The target is a CBS domain-containing protein from Actinomycetes.

Target sequence: MTRDPRTVAAAMVTAPWTHGCDLTVAGAREAFTDAHVHMLLLTDGGVLRGTLLRDDLAGATDPGGPALDLAPLAGRTVSPDSPVEEALALMREQGTRRLAVVDAGGHLRGLLCLKRTLDGFCSDADVRARALEHGGLHQIGQTGG

Starting binder sequence: PEERPFEELPQEVQDFLRNFAGSKRRPMIEYDPEKDYYVVFIRRKSSSSPFDRNYLGIFRYDEKLGRWLFFPAKPHDNYDQ

The two are predicted to dock like this:
Amino acid sequence: MTRDPRTVAAAMVTAPWTHGCDLTVAGAREAFTDAHVHMLLLTDGGVLRGTLLRDDLAGATDPGGPALDLAPLAGRTVSPDSPVEEALALMREQGTRRLAVVDAGGHLRGLLCLKRTLDGFCSDADVRARALEHGGLHQIGQTGG
Amino acid sequence: PEERPFEELPQEVQDFLRNFAGSKRRPMIEYDPEKDYYVVFIRRKSSSSPFDRNYLGIFRYDEKLGRWLFFPAKPHDNYDQ
């Protein structure tokens, strides 16, 4: 099926990093030490069970406690079939730049990432372009290298 | 991007990707005809969803070198600001 270019599915990152539902508060805090990480996605067998922003952890007192207890879904998800403009309206209303993309069955399909400039979304193409720029190049077939 | 069978890749590419993934699970391959490169993923163990997968990187054949080149993903590449 060809994706409609006006949909969330056309603009999203399709393989975002995820965490298991056994993630602890301490583990979540460690993940947020990377300044590039803005939302954590907690999944079980591909089904999204929770989302975390840094502020969700502000009141937590038990570092070994389950981060999932602090990880709401309400207001944090959008359908891959939704028009991009509806997702933008939601982000503006909430003052946020991340939405988890889930289908009708609750399966995580991607992450919608509004750029800091607010003029577009970080897409799979952007992620792959950065991989080409960063190096880490391997020549396949070269042993002992 | 178009899904492609892993087993149709040259054996040296298959061996490299399995070793890089650190798993005997079959990598999943998609080809991007506009960019002329392949994208490789590994599905998470015990997942029931085909969308529950890790992006591992991209690869393509370099005509000038006569070799396949692999560009691994970095963790923060998936979470740009």

All structures and binding effects described here are computed, and none is measured.

The first step changes binder Ile58, in strand 3, to Trp. Predicted binding strength for this variant seems lower than for the starting design. Neither binder can be placed reliably on the target, so contacts cannot explain the difference. Ile58 stays.

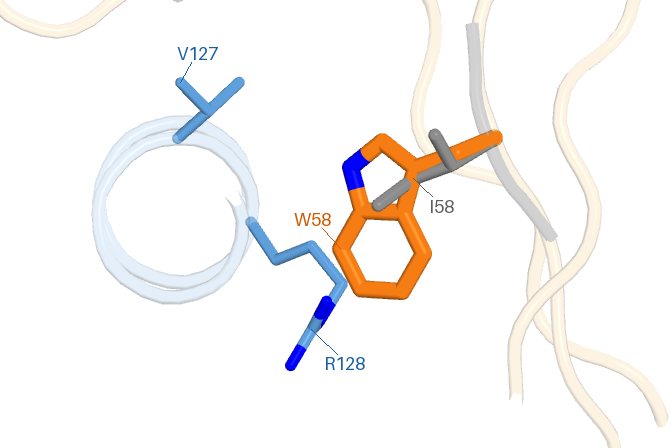
Ile58 to Trp near target Val127 and Arg128, with the old binder overlaid on the new pose, the old side chain gray, the new one orange and target residues blue. Dashes in these pictures mark polar contacts in a single prediction; the text goes by what most predictions agree on, which may be fewer bonds.

As a result of changing Leu69 to Val in the binder's strand 4, predicted affinity decreases. Valine is shorter and branches closer to the backbone, but both poses are too uncertain to show whether that matters at the interface. The starting design remains the best so far.

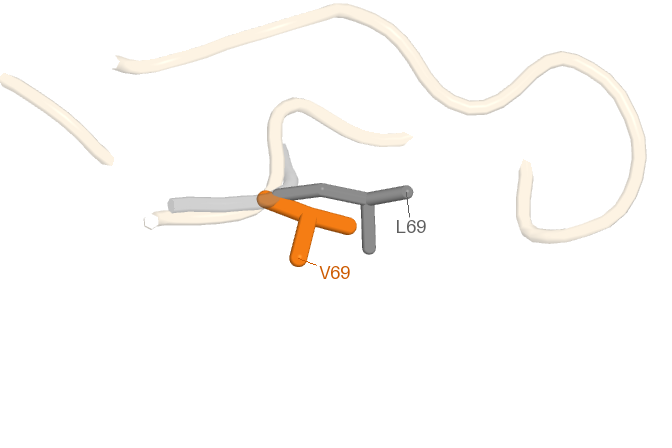
Leu69 to Val, with the old binder overlaid on the new pose and no target residue close enough to draw.

In the Tyr55 to Phe variant, predicted recognition of the target is far better. The binder now adopts a well-defined pose, with Phe55 in strand 3 lying against target helix residues Val127, Arg128 and Ala131. The substitution removes only a hydroxyl, which suggests that this patch suits an aromatic ring but poorly accommodates a polar tip. Phe55 is carried forward.

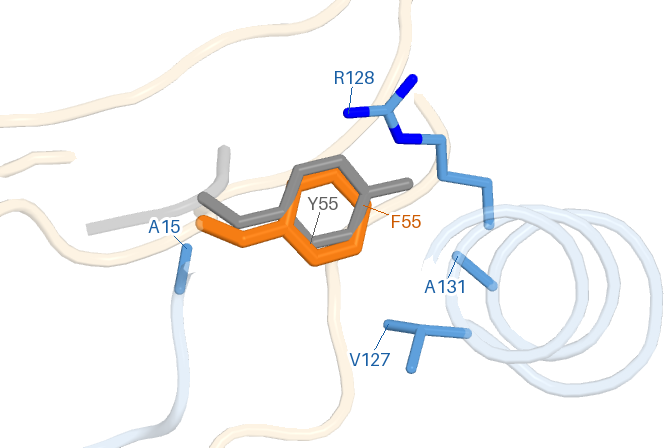
Tyr55 to Phe beside target Ala15, Val127, Arg128 and Ala131.

Modelled binding strength for the His76 to Lys variant seems level with the best design so far. This binder loop histidine only grazes target Asp34 and Val37, and lysine finds no lasting partner. Nearby, binder Asp77 loses a salt bridge to target Arg130, and binder Asn78 loses hydrogen bonds to target His36 and His38, apparently at little cost. His76 is retained.

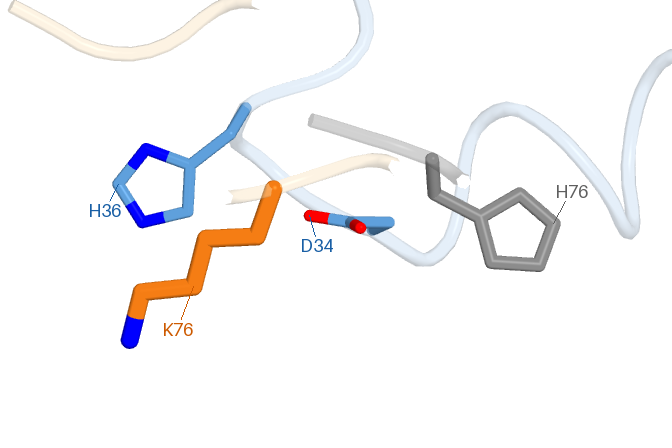
His76 to Lys near target Asp34 and His36, with the old binder overlaid on the new pose.

The next step combines Pro72 to Tyr in strand 4 with Asp80 to Thr near the binder's C-terminus, and predicted affinity decreases sharply. Tyr72 keeps proline's contacts with target Gly136 and His138 and adds Leu137. Asp80 forms a salt bridge with target Arg97, hydrogen bonds with His38 and Arg130, and packing with His36 and His38, whereas Thr80 only rests against His38. Losing a negative charge beside this basic patch is a plausible cause, although the two substitutions are not separated. Neither is kept.

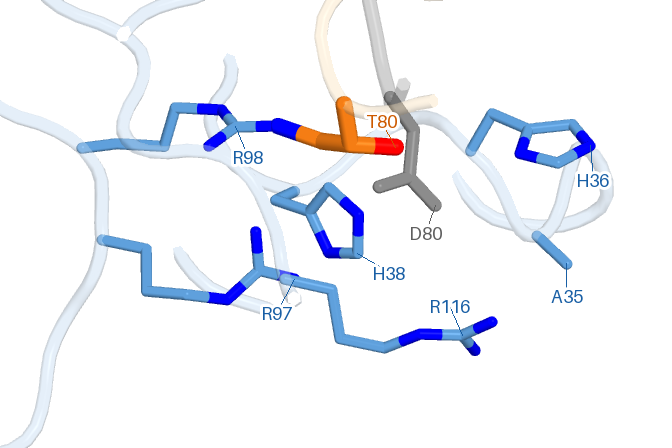
Asp80 to Thr among target His36, His38, Arg97 and Arg98.

In the Asp52 to Thr variant, computed recognition of the target is poorer. Both residues lie against target Gly46 from a binder loop, but only aspartate hydrogen-bonds to its backbone. Binder Asn78 also loses its bonds to the target backbone at His36, His38 and Met39. These missing polar links probably account for the decline, and Asp52 stays.

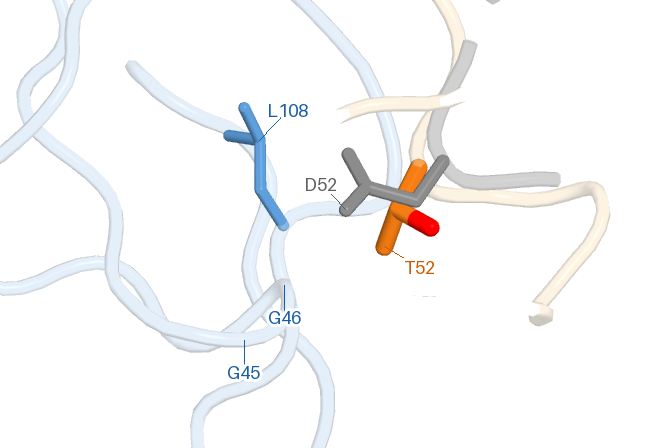
Asp52 to Thr beside target Gly45, Gly46 and Leu108.

With Asn54 to Gln and Arg60 to Trp, both in binder strand 3, predicted binding strength seems far lower than for the best design so far. Gln54 still contacts target Trp17 and adds a hydrogen bond to the Thr18 backbone. Trp60 leans on target Arg128, where the old arginine only brushes Leu132. The pose moves, however, and binder Tyr37, Val39 and Phe41 separate from target Leu132, Arg128 and Ala15, respectively. Either larger side chain may displace this strand 2 packing, and both are discarded.

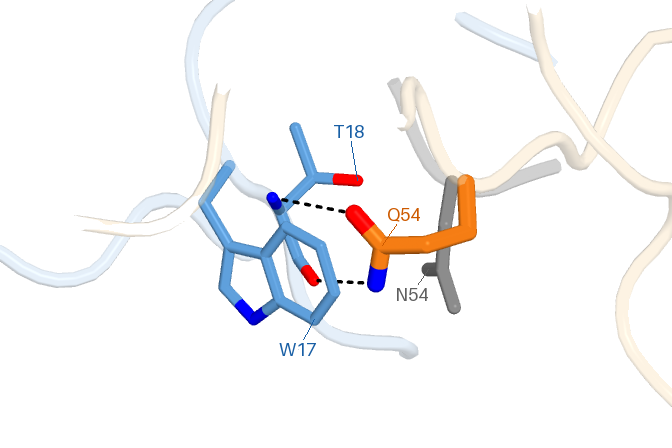
Asn54 to Gln near target Trp17 and Thr18, with the old binder overlaid on the new pose.

When Phe70 to Val is paired with Tyr79 to Phe, predicted affinity holds. In binder strand 4, Val70 gives up packing against target His138 but keeps the backbone bond to it and the Ile140 contact, and adds a backbone bond to Leu137. Binder loop residue 79 moves from target Val13, Cys122 and Val127 to a patch that includes Val37, Met39 and Leu111. Gains and losses may cancel, and the pair is not adopted.

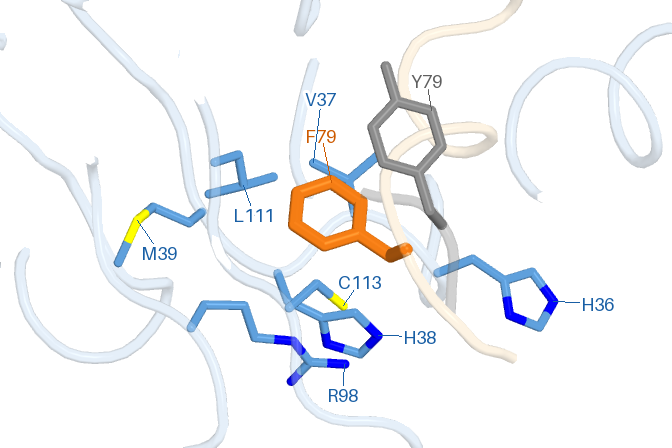
Tyr79 to Phe among target Val37, His38, Met39, Arg98 and Leu111.

In the Pro72 to Ile variant, predicted recognition of the target is better. Proline sits against target Gly136 and His138, while isoleucine only skims Ala131 and His134, so local packing does not explain the gain. The pose shifts: binder Asn54 gains hydrogen bonds to target Pro16 and Thr18 as binder Arg44 loses them. Proline restricts the backbone and lacks an amide hydrogen, so removing it may let strand 4 settle more favorably. Ile72 is carried forward.

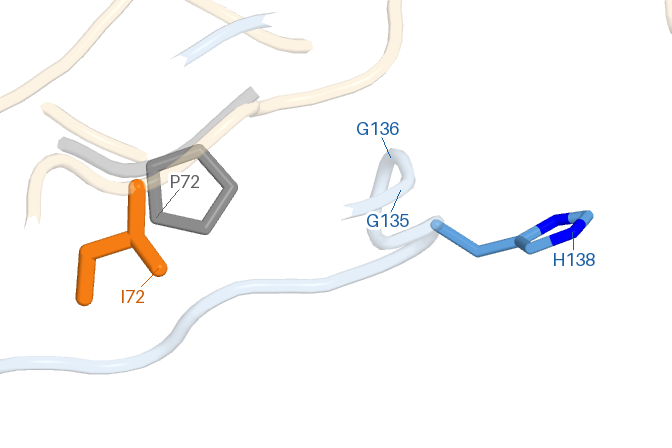
Pro72 to Ile beside target Gly135, Gly136 and His138.

Computed binding strength for the His76 to Tyr variant seems far lower than for the best design so far. In the current pose, the histidine hydrogen-bonds to target Asp34 and lies against Asp34 and His36. With tyrosine, the binder has no dependable placement. The larger ring may fit this loop poorly, but no contacts are available to confirm that. His76 stays.

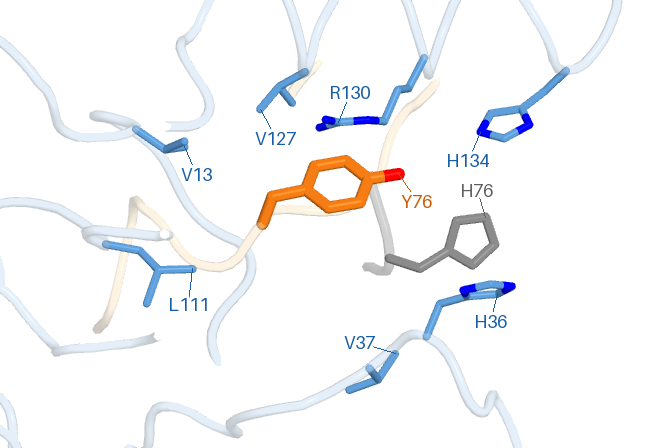
His76 to Tyr overlaid on the earlier design's pose, near target His36, Val37, Arg130 and His134.

As a result of Phe51 to Tyr in a binder loop and Phe59 to Leu in strand 3, predicted affinity increases. Tyr51 preserves the packing against target Arg109 and adds a hydrogen bond to it, presumably through the hydroxyl. Leu59 lightly touches target Ile140, where Phe59 has no stable contact. The pose also adjusts, bringing binder Val13, Phe16 and Ile42 against target Ile140, His138 and Trp17, respectively. Neither substitution can be credited alone, and both are carried forward.

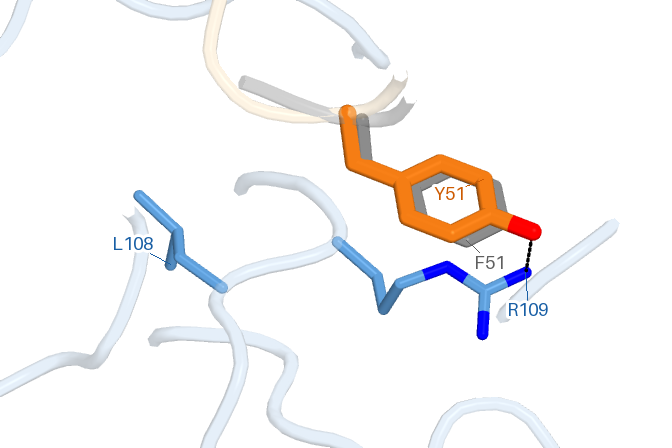
Phe51 to Tyr beside target Leu108 and Arg109.

In the Ile72 to Ala variant, modelled recognition of the target is intact. Binder Ile72 by now both packs against target Gly136 and shares a backbone hydrogen bond with it, and alanine keeps only the bond. This supports the idea that the backbone matters more here than side-chain bulk. Ile72 is retained.

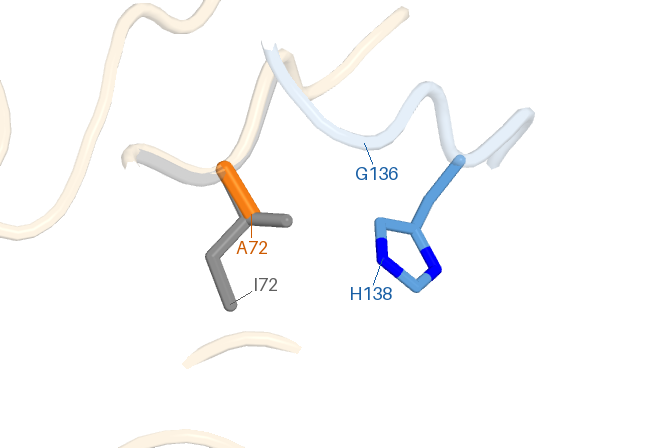
Ile72 to Ala beside target Gly136 and His138.

Predicted binding strength for the Arg67 to Leu variant seems level with the best design so far. This position in binder strand 4 trades a hydrogen bond to target Gln139 for packing against Gln139 and Gln142. Glutamine offers both a polar amide and a short nonpolar stretch, which may explain why either partner serves. Arg67 stays.

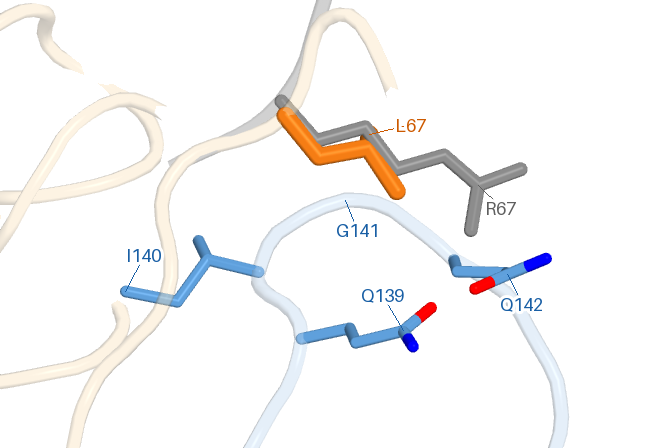
Arg67 to Leu beside target Gln139, Ile140, Gly141 and Gln142.

After Glu12 to Gln and Val13 to Ser in binder helix 1, expected affinity holds. Both original residues lie against target Ile140, and Glu12 also hydrogen-bonds to the backbone of target Gly141. Their replacements make only glancing contact, suggesting that this part of the helix contributes little. The pair is not kept.

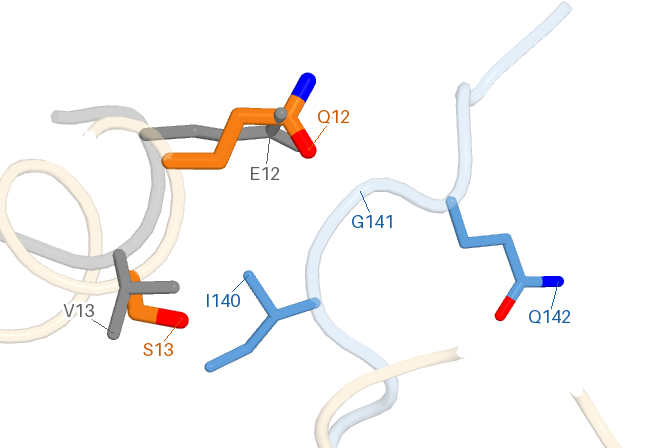
Glu12 to Gln and Val13 to Ser near target Ile140, Gly141 and Gln142.

In the His76 to Val variant, predicted recognition of the target is intact. The histidine now only brushes target Trp17, and valine makes no persistent contact. Together with the lysine result, this suggests that histidine itself is dispensable and that the tyrosine penalty reflects that ring or the pose in which it is tried. The best design so far is unchanged.

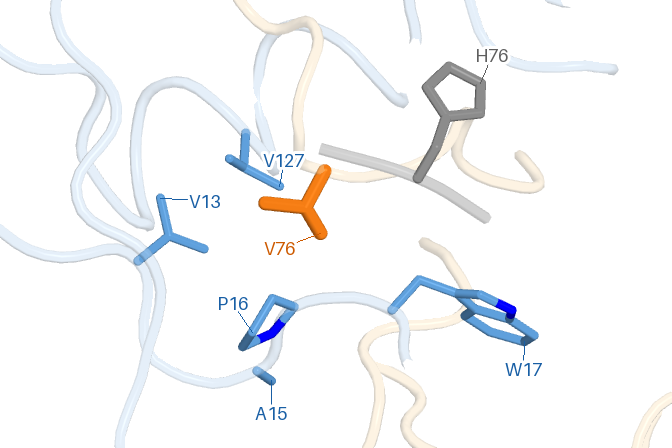
His76 to Val near target Ala15, Pro16 and Trp17, with the old binder overlaid on the new pose.

Computed binding strength for the Asp77 to Arg variant seems level with the best design so far. The binder loop aspartate forms a salt bridge with target Arg98 and hydrogen bonds with Arg98 and the His38 backbone, whereas arginine simply rests on target His36. The contacts do not explain why this charge reversal is tolerated. Asp77 is retained.

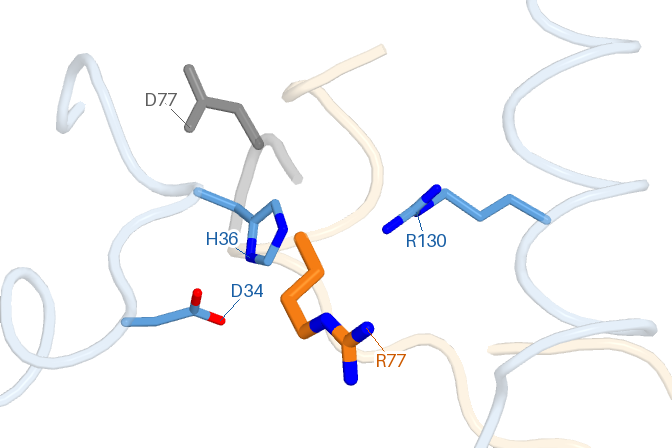
Asp77 to Arg near target Asp34, His36 and Arg130, with the old binder overlaid on the new pose.

With Arg44 to Asn in binder strand 2, predicted affinity holds. The shorter side chain loses the hydrogen bond to target Thr18 and finds no steady replacement. Binder Asn54 also bonds to that threonine, which may make the arginine's link redundant. Arg44 stays.

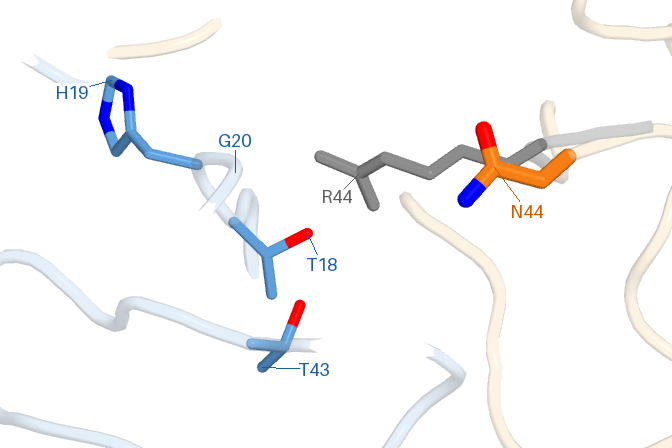
Arg44 to Asn near target Thr18, His19, Gly20 and Thr43.

When Ile58 to Trp is made in the best design so far, predicted recognition of the target is far poorer. Isoleucine fits against target Arg128 and Leu132, and tryptophan additionally reaches Ala131. However, binder Tyr37 and Val39 lose their hold on the same helix, and binder Asn54 loses its bond to the backbone of target Pro16. The bulky indole probably pushes its neighbors off the target, consistent with the decline in the first step. Ile58 is kept.

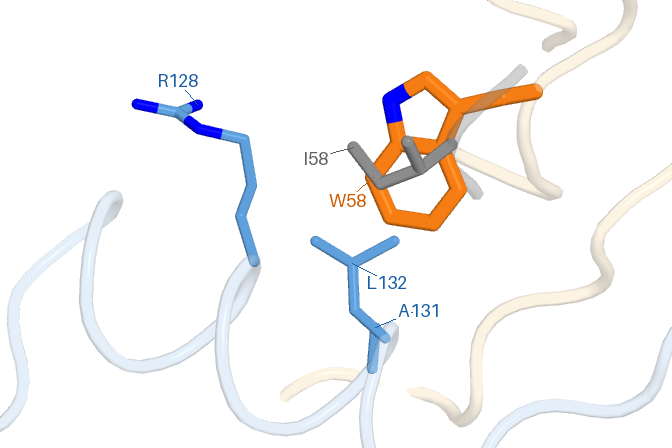
Ile58 to Trp against target Arg128, Ala131 and Leu132.

The best design overall carries Phe51 to Tyr, Tyr55 to Phe, Phe59 to Leu and Pro72 to Ile. It has a confidently modelled interface and is predicted to bind far better than the starting design.

Final binder sequence: PEERPFEELPQEVQDFLRNFAGSKRRPMIEYDPEKDYYVVFIRRKSSSSPYDRNFLGILRYDEKLGRWLFFIAKPHDNYDQ

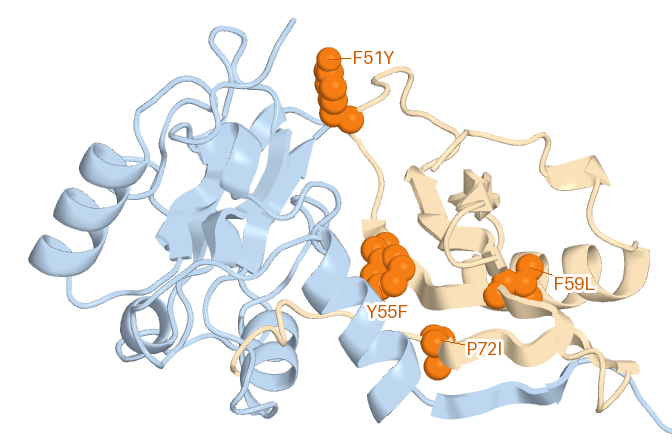
The final complex, with the target pale blue, the binder pale orange and side chains that differ from the start shown as orange spheres.

The predictions favor a closely fitted nonpolar surface against the target helix bearing Val127, Arg128, Ala131 and Leu132. On the binder, this means phenylalanine rather than tyrosine at position 55 and isoleucine rather than tryptophan at 58, supported by Tyr37 and Val39. They also favor backbone pairing of binder residues 68, 70 and 72 with target Ile140, His138 and Gly136. At binder position 72, isoleucine outperforms proline, and alanine serves as well as isoleucine.

Around this core, the favored polar contacts are binder Asp52 with the target Gly46 backbone and, on the weaker evidence of paired substitutions, binder Tyr51 with target Arg109, binder Asn54 with target Pro16 and Thr18, and binder Asp80 with target Arg97 and Arg98. Binder positions 12, 13, 44, 67, 70, 77 and 79 tolerate the replacements tried, and 76 accepts lysine or valine. The predictions argue against threonine in place of binder Asp52 and possibly Asp80, tyrosine at 76, and added bulk in strand 3 that gains a local contact at the expense of neighboring packing.